Researcher: The target is CB1 cannabinoid receptor-interacting protein 1, from Oomycota.
Target sequence: MAGTSRRLVVTKQPPSEFYKDEGGRSNYLTTEISLLEFNCKKELVRSSSRAFTPIPLRVSLYYESGKRVDESDQDIFRFVGDEYDAIVIRDDTRSATIHFRLEKVSRRKDGQRFKLKIEPYVEQCPVNLDDLAPVFTTAICVLSKRKYPSQDASHRAKILKTLPGM
Starting binder, the first template: GLKRRYRKLKRELKELKKAYKAGTLTEEAWKFLKRLFKKFRKEIKKYVKKGGRPSNRQQQFLAAAKVKVGYYGRQVAKIKAALAQQ

Folding the sequences together gives this model.
């Protein structure tokens, strides 16, 4: 009974809120998915010398409830940038950094916040990946824009934080 | 964009076709790559007709195709290196 087990881990969760209509080129979310290995004592293995085939990923949009967003609405999720390598767990970093936007506000009904399902794109990988279970991000509430108390400068100064932690 | 990445990947696929003809890539691997490239061409046609930004599906498919072509390229390089040492 050799060795190690491996699994996908979301090593950087996206923020819990996203304000989709605020401008700027850097208005997007980031998540990081890493391939981690654990020994039989469940301790993280830090060896980097092993041969490694990059792992292509498939990302799907889900509601917080666990229901998959309808196929016609999957484009609410959108990759940001032209770096197609960002949706591959790379051999040098053993991770993928995904920059993305969510283009529709969350409704305040049960299960309307979004989360991402991230999984190996197994049918397109030349090596066996059946040992790697899908992972989910934490939930994301999508809003239009931040609201500021616009009529009172002293009120603005009293608010330590005008926005949820991003 | 997507067209440029398609052209780059197509050039890599042509090198793998040479490896197949030379016997350093298996017929099974070549058939798999051909099916991949047929699907890839279909996605490029959709992208050209539609314009604008590539779809999530197209981006994910391109990333997976790059991994697959890279994998077989490394397998061919290993075989060539082994033969050169004989």
Every complex discussed here is a computed model, so each statement about binding is a prediction, not a measurement.

Researcher: True or false: the p.Leu2Ala and p.Tyr71Leu variant is predicted to bind the target less tightly than the template does.

Modeller: True; it is predicted to bind less tightly, so the template stays. Tyr71, on the binder's third helix, lies against the target's Pro126 and Val127, and Leu71 keeps only Pro126. Leu2, on the first helix, just grazes the target's Tyr84, and Ala2 loses even that. The smaller side chain at 71 probably covers less of the target, though the pair can't be separated.

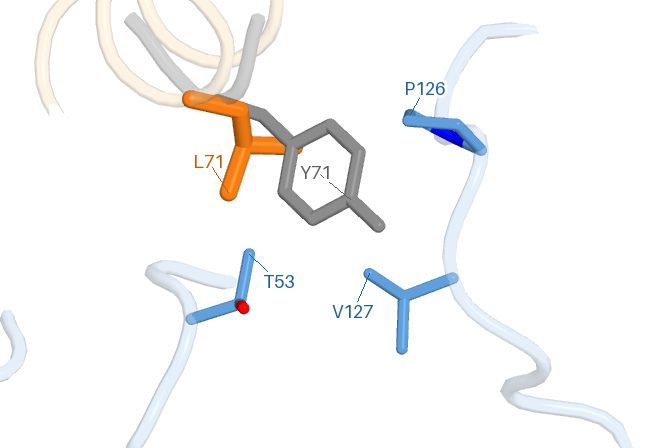
Close-up of p.Tyr71Leu, with the old side chain in gray, the new one in orange and the target's Thr53, Pro126 and Val127 in blue. Only one of the repeated predictions is pictured each time, with dashes for its possible hydrogen bonds; some don't hold up in repeat predictions, and the text doesn't count them.

Researcher: Rate p.Leu2Tyr, p.Leu36Phe, p.Arg53Tyr and p.Tyr71Glu together as a modification to the binder's binding.

Modeller: Very harmful, most likely; the template stays. The model finds no settled placement for this variant, so there are no new contacts to read. In the template, Leu36 on helix two grazes the target's Gln124, and Arg53, in the loop before helix three, lies on Arg78 despite their like charges. Glu71 puts a negative charge where an aromatic ring met Pro126 and Val127, a plausible cost among four changes.

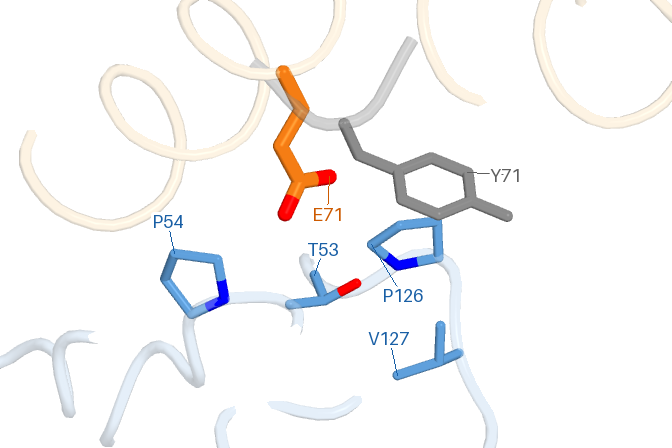
Close-up of p.Tyr71Glu with the target's Thr53, Pro54, Pro126 and Val127.

Researcher: Following p.Lys68Gln and p.Tyr71Phe, how does the binder compare with the template in its predicted binding?

Modeller: It is predicted to bind better, and both substitutions carry forward. On helix three, Lys68 hydrogen-bonds to the side chain of the target's Gln124; Gln68 bonds to that residue's backbone instead. Phe71 leaves Pro126 and Val127 for Phe52, Thr53, Pro54 and Asp91. Phe32, on helix two, gains Gln124 and Cys125, while Arg5 loses its bond to Asp82's backbone. Dropping the tyrosine's hydroxyl may suit this largely nonpolar ground, but the gain belongs to the pair.

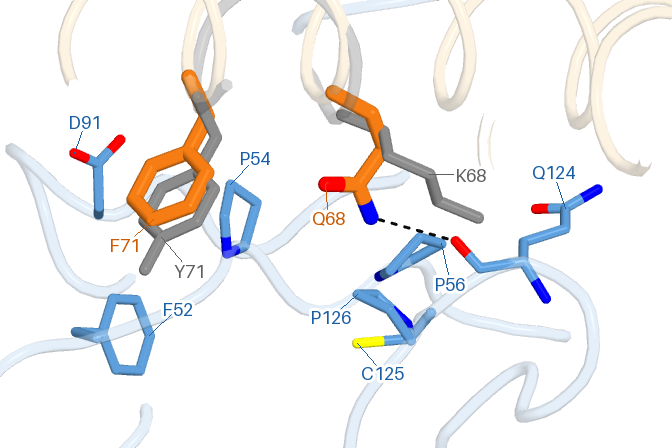
Close-up of p.Lys68Gln and p.Tyr71Phe, the old binder laid onto the new pose, with the target's Phe52, Pro54, Pro56, Asp91, Gln124, Cys125 and Pro126.

Researcher: True or false: the p.Phe32Ile and p.Gln68Leu variant is predicted to bind less tightly than the template.

Modeller: True, and by a large predicted margin; the template keeps Phe32 and Gln68. Phe32 lies against the target's Gln124, Cys125 and Pro126, whereas Ile32 holds no lasting contact. Leu68 rests on Pro126 but loses the hydrogen bond to Gln124's backbone, which a leucine side chain cannot make. Either loss could matter.

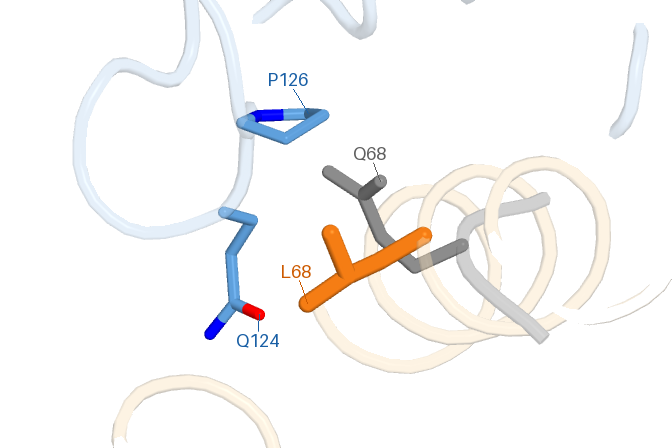
Close-up of p.Gln68Leu, the old binder laid onto the new pose, with the target's Gln124 and Pro126.

Researcher: Rate p.Asn56Pro with p.Leu83Gln as a modification to the binder's binding.

Modeller: Beneficial, most likely; both join the template. Asn56, at the start of helix three, hydrogen-bonds to the backbone of the target's Phe77 and lies on its ring. Pro56 gives up the bond but touches both Phe77 and Phe79, and its nonpolar ring probably suits them. Residue 83 touches nothing either way. The binder also shifts: Phe32 leaves the target, while Gln60 gains Arg58 and a side-chain hydrogen bond to Val59's backbone.

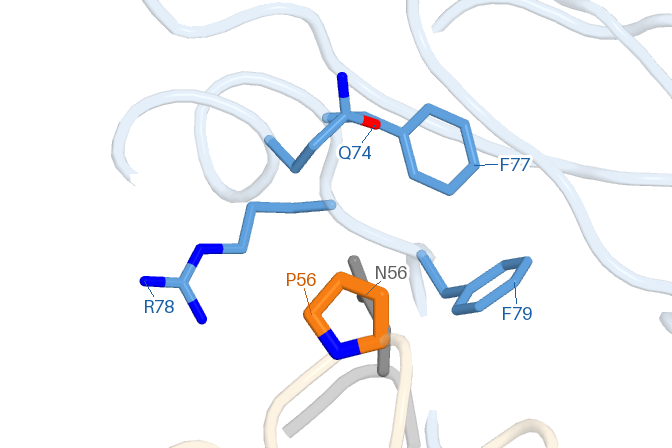
Close-up of p.Asn56Pro with the target's Gln74, Phe77, Arg78 and Phe79.

Researcher: Following p.Ala64Ile and p.Gln68Phe, how does the binder compare with the template?

Modeller: It is predicted to bind worse, so the template stays. Ile64 keeps the target's Pro56 and Tyr121 but loses Gln124. Phe68 reaches Pro56, Gln124, Cys125 and Pro126, yet gives up Gln68's hydrogen bonds to Gln124's backbone and side chain. Contact with more residues probably doesn't repay those lost bonds, although Ile64 may share the blame.

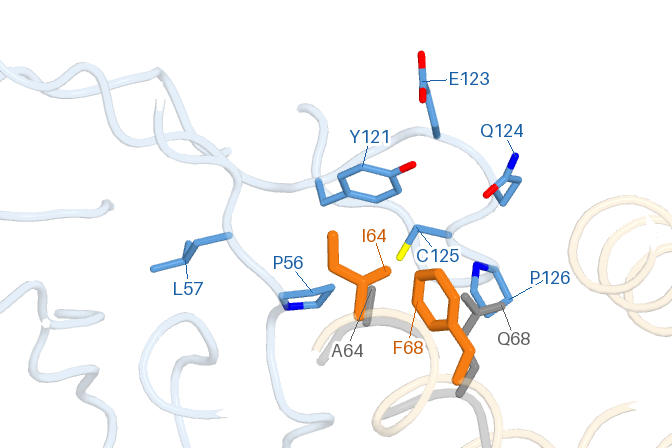
Close-up of p.Gln68Phe and p.Ala64Ile with the target's Pro56, Leu57, Tyr121, Glu123, Gln124, Cys125 and Pro126.

Researcher: True or false: the variant with p.Lys8Arg, p.Lys10Glu, p.Lys14Arg and p.Phe61Leu is predicted to bind less tightly than the template.

Modeller: False; it is predicted to bind more tightly, and all four carry forward. Leu61, on helix three, still rests on the target's Gln124, as Phe61 did. On helix one, residue 10 only grazes Gln124 before and after, and residues 8 and 14 touch nothing. The visible gains come from unchanged neighbours: Leu13 meets Gln124, and Lys17 hydrogen-bonds to the backbones of Val122 and Cys125. The contacts don't show which substitution brings this about.

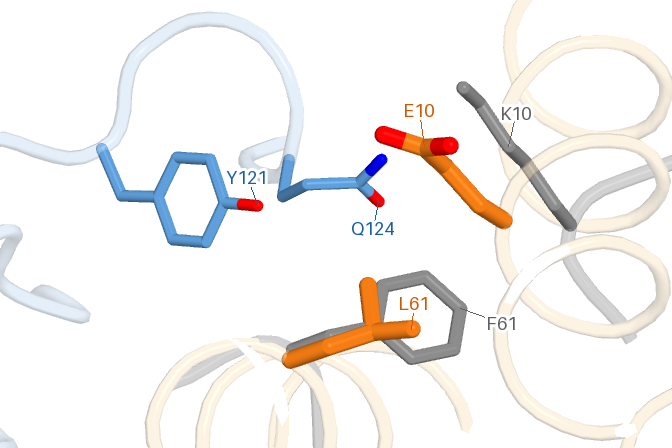
Close-up of p.Phe61Leu and p.Lys10Glu with the target's Tyr121 and Gln124.

Researcher: Rate p.Glu27Pro, p.Gln58Leu, p.Gln60Arg and p.Phe71Tyr together.

Modeller: Very harmful, most likely; the template stays. Gln60 lies on the target's Arg58, Phe79, Ile87 and Tyr121 and hydrogen-bonds to Val59's backbone. Arg60 loses that bond and Phe79, and sets a positive charge beside Arg58, a likely cost. Tyr71 keeps Pro126 and Val127, residues 27 and 58 touch nothing, and Lys17 loses both its bonds. The four remain entangled.

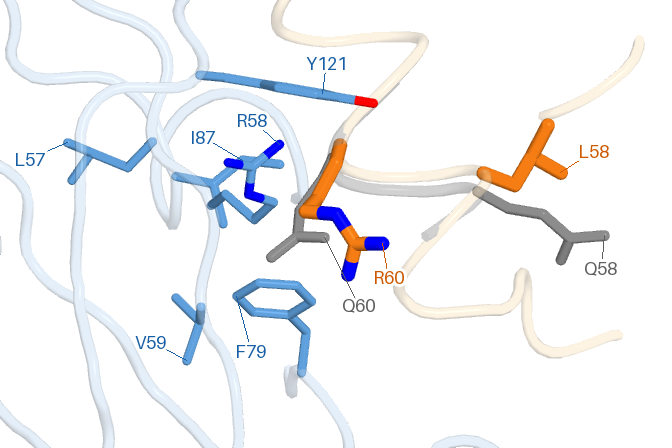
Close-up of p.Gln60Arg and p.Gln58Leu with the target's Leu57, Arg58, Val59, Phe79, Ile87 and Tyr121.

Researcher: Following p.Glu10Leu, p.Val67Arg, p.Gln68Thr and p.Tyr72Leu, how does the binder compare with the template?

Modeller: It is predicted to bind far worse, and the template stays. No placement settles in the model, so only the old contacts can be read: Val67 on the target's Pro54 and Val88, Gln68 bonded to Gln124, Tyr72 on Pro126, and Glu10 grazing Gln124. Arg67 would bring charge to a nonpolar spot, a likely but unisolated cost.

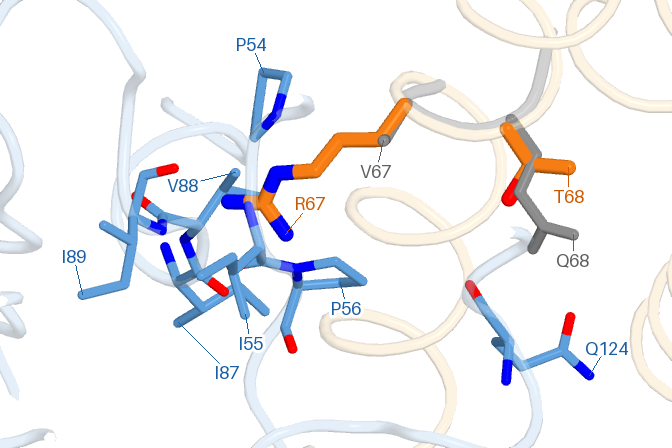
Close-up of p.Val67Arg and p.Gln68Thr, the variant laid onto the earlier design's pose, with the target's Pro54, Ile55, Pro56, Ile87, Val88, Ile89 and Gln124.

Researcher: True or false: the p.Gln59Ile and p.Phe71Asn variant is predicted to bind less tightly than the template.

Modeller: True; weaker binding is predicted, and the template stays. Ile59 keeps the target's Phe79 and adds Tyr84. Asn71, however, leaves Pro126 and Val127 and only brushes Thr53. A small polar side chain probably can't replace the phenylalanine ring there, though the variant doesn't test position 71 alone.

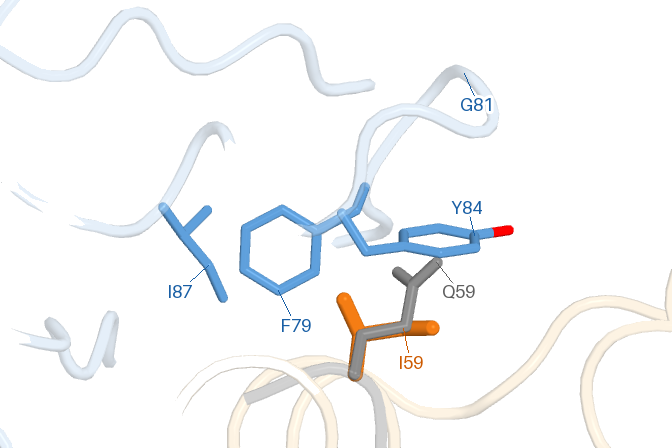
Close-up of p.Gln59Ile with the target's Phe79, Gly81, Tyr84 and Ile87.

Researcher: Rate p.Pro56Gly with p.Gln68Val.

Modeller: Harmful, most likely; the template stays. Pro56 lies on the target's Asp75, Phe77 and Phe79, while Gly56 only grazes Phe79. Val68 keeps Pro126 but loses Gln124 and both hydrogen bonds to it. The binder's backbone at Arg53 and Pro54 also loses its bonds to Arg78. Both new side chains probably offer too little here, glycine having none at all.

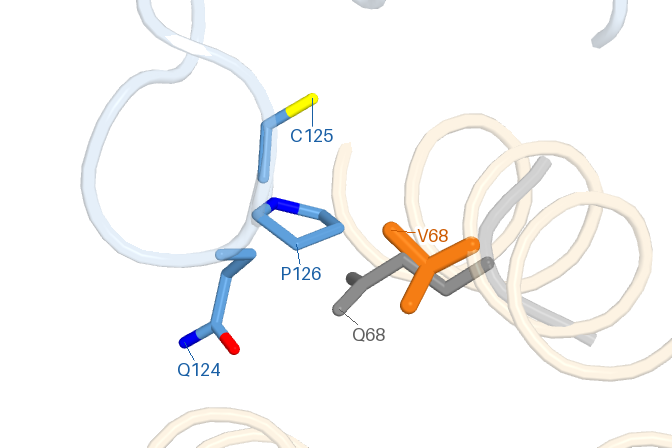
Close-up of p.Gln68Val with the target's Gln124, Cys125 and Pro126.

Researcher: Following p.Val67Asn and p.Phe71Leu, how does the binder compare with the template?

Modeller: It is predicted to bind worse, so the template stays. Asn67 gains a side-chain hydrogen bond to Pro54's backbone on the target and still touches Val88. Leu71 meets Thr53 and Pro126 but loses Val127. The backbone bonds from Arg53 and Pro54 to Arg78 disappear too. Losing the aromatic ring at 71 probably costs more than the new bond returns, but the pair isn't separated.

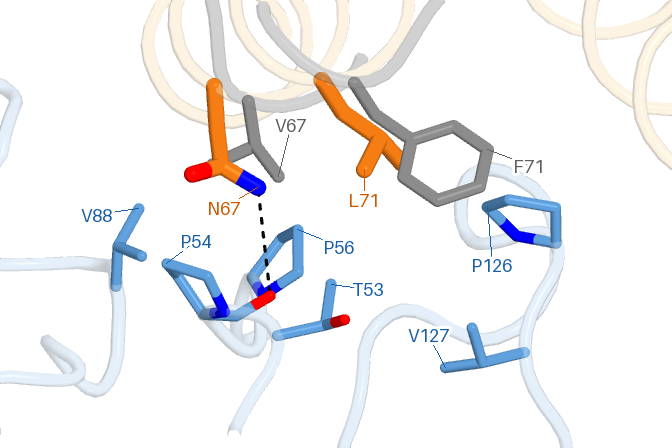
Close-up of p.Val67Asn and p.Phe71Leu with the target's Thr53, Pro54, Pro56, Val88, Pro126 and Val127.

Researcher: True or false: the variant with p.Lys17Val, p.Gln60Arg, p.Ala64Phe and p.Phe71Tyr is predicted to bind less tightly than the template.

Modeller: True, and much less tightly by prediction; the template stays. Again the model settles on no placement. At stake are Lys17's bonds to the backbones of Val122 and Cys125, Gln60's contacts around Val59, Ala64's fit against Pro56, Tyr121 and Gln124, and Phe71's hold on Pro126 and Val127. Phe64 is far bulkier than alanine and may crowd the site, but nothing isolates it.

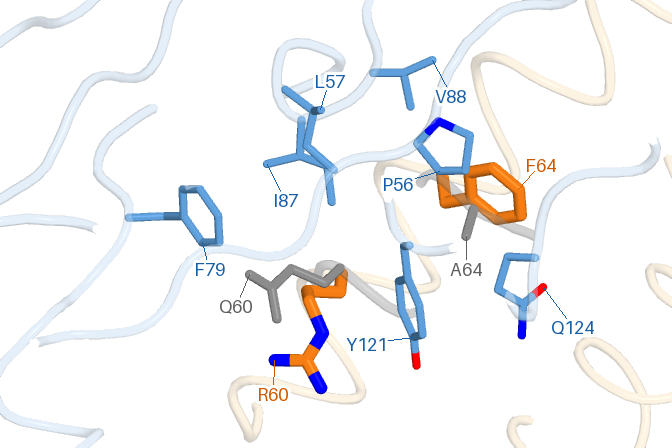
Close-up of p.Gln60Arg and p.Ala64Phe with the target's Pro56, Leu57, Phe79, Ile87, Val88, Tyr121 and Gln124.

Researcher: Rate p.Gln59Val, p.Leu61Met, p.Ala63Phe and p.Gln68Asn together.

Modeller: Very harmful, most likely; the template stays. Some contacts grow: Val59 adds the target's Tyr84 and Ile87 to Phe79, and Phe63 adds Asp85 and Val88 to Tyr84 and Ile87. But the binder shifts. Met61 leaves Gln124, Asn68 keeps only the bond to Gln124's backbone, and Lys17 loses both of its bonds. The bulk of Phe63 may drive the shift, though four changes came together.

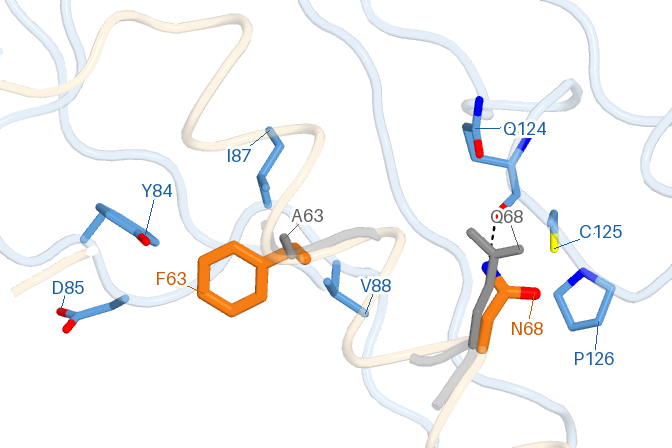
Close-up of p.Ala63Phe and p.Gln68Asn with the target's Tyr84, Asp85, Ile87, Val88, Gln124, Cys125 and Pro126.

Researcher: Following p.Glu10Lys and p.Val67Leu, how does the binder compare with the template?

Modeller: It is predicted to bind far worse, and the template stays. The model finds no settled placement. Glu10 merely grazes the target's Gln124, and Val67 lies on Pro54 and Val88. Leucine is only slightly larger than valine and just as nonpolar, so the contacts don't explain so large a drop.

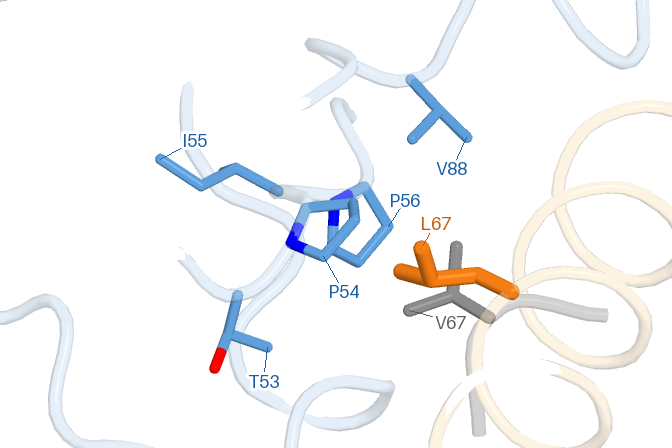
Close-up of p.Val67Leu with the target's Thr53, Pro54, Ile55, Pro56 and Val88.

Researcher: True or false: the p.Gln59Arg and p.Tyr72Ile variant is predicted to bind less tightly than the template.

Modeller: True; it is predicted to bind less tightly, and the template stays. Arg59 keeps the target's Phe79 and adds side-chain hydrogen bonds to the backbones of Gly81 and Glu83. Ile72 loses Tyr72's contact with Pro126, and Gln68 no longer lies against Gln124. The missing aromatic ring at 72 probably outweighs the new bonds, if the two effects simply add.

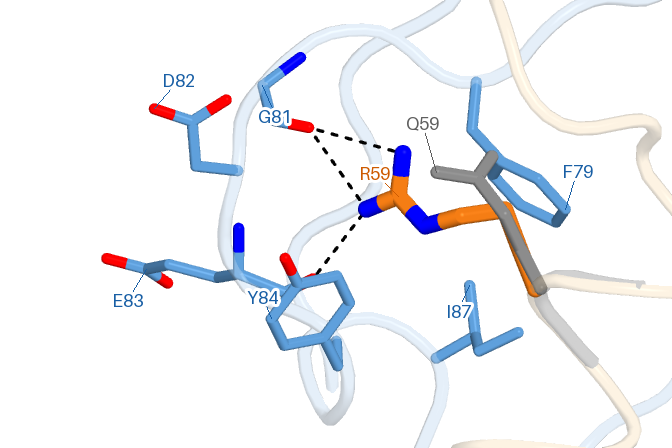
Close-up of p.Gln59Arg with the target's Phe79, Gly81, Asp82, Glu83, Tyr84 and Ile87.

Researcher: Rate p.Pro54Asp with p.Ser55Tyr.

Modeller: Very harmful, most likely; the template stays. Pro54, in the loop before helix three, hydrogen-bonds through its backbone to the target's Arg78, which Ser55 grazes. Asp54 and Tyr55 hold no lasting contact. The binder shifts, and Lys17 loses its bonds to Val122 and Cys125. An aspartate might be expected to suit Arg78, so charge doesn't explain the result.

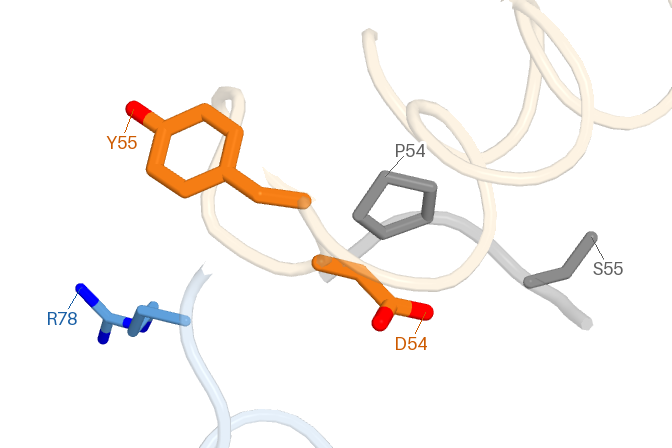
Close-up of p.Pro54Asp and p.Ser55Tyr, the old binder laid onto the new pose, with the target's Arg78.

Researcher: Which design stands as the overall best?

Modeller: The template formed by p.Lys8Arg, p.Lys10Glu, p.Lys14Arg and p.Phe61Leu, on top of p.Lys68Gln, p.Tyr71Phe, p.Asn56Pro and p.Leu83Gln. It is predicted to bind far better than the starting binder.
Best design: GLKRRYRRLERELRELKKAYKAGTLTEEAWKFLKRLFKKFRKEIKKYVKKGGRPSPRQQQLLAAAKVQVGFYGRQVAKIKAAQAQQ

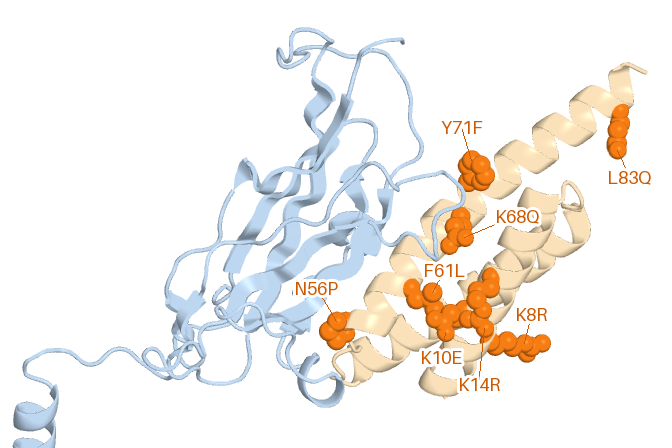
The whole final complex, target in pale blue and binder in pale orange, with the side chains that differ from the start as orange spheres.

Researcher: So what does this target want from a binder?

Modeller: The predictions favor a third helix that carries most of the interface, helped by Lys17 on helix one. Position 68 favors glutamine, bonded to the target's Gln124: leucine, phenylalanine, threonine, valine and asparagine all appear in weaker variants. Position 71 favors phenylalanine near Pro126 and Val127, and Tyr72 offers a second ring at Pro126. Position 56 favors proline against Phe77 and Phe79, and 67 favors valine against Pro54 and Val88.

Gln60 is best kept, since arginine there sits beside the target's Arg58 and both variants carrying it fare far worse. Small alanines look preferable at 63 and 64, and the loop's Pro54 and Ser55 are best left alone. Extra contacts at 59 never rescue a variant. Most of these substitutions were tried in company, so each preference is a lean, not a proof.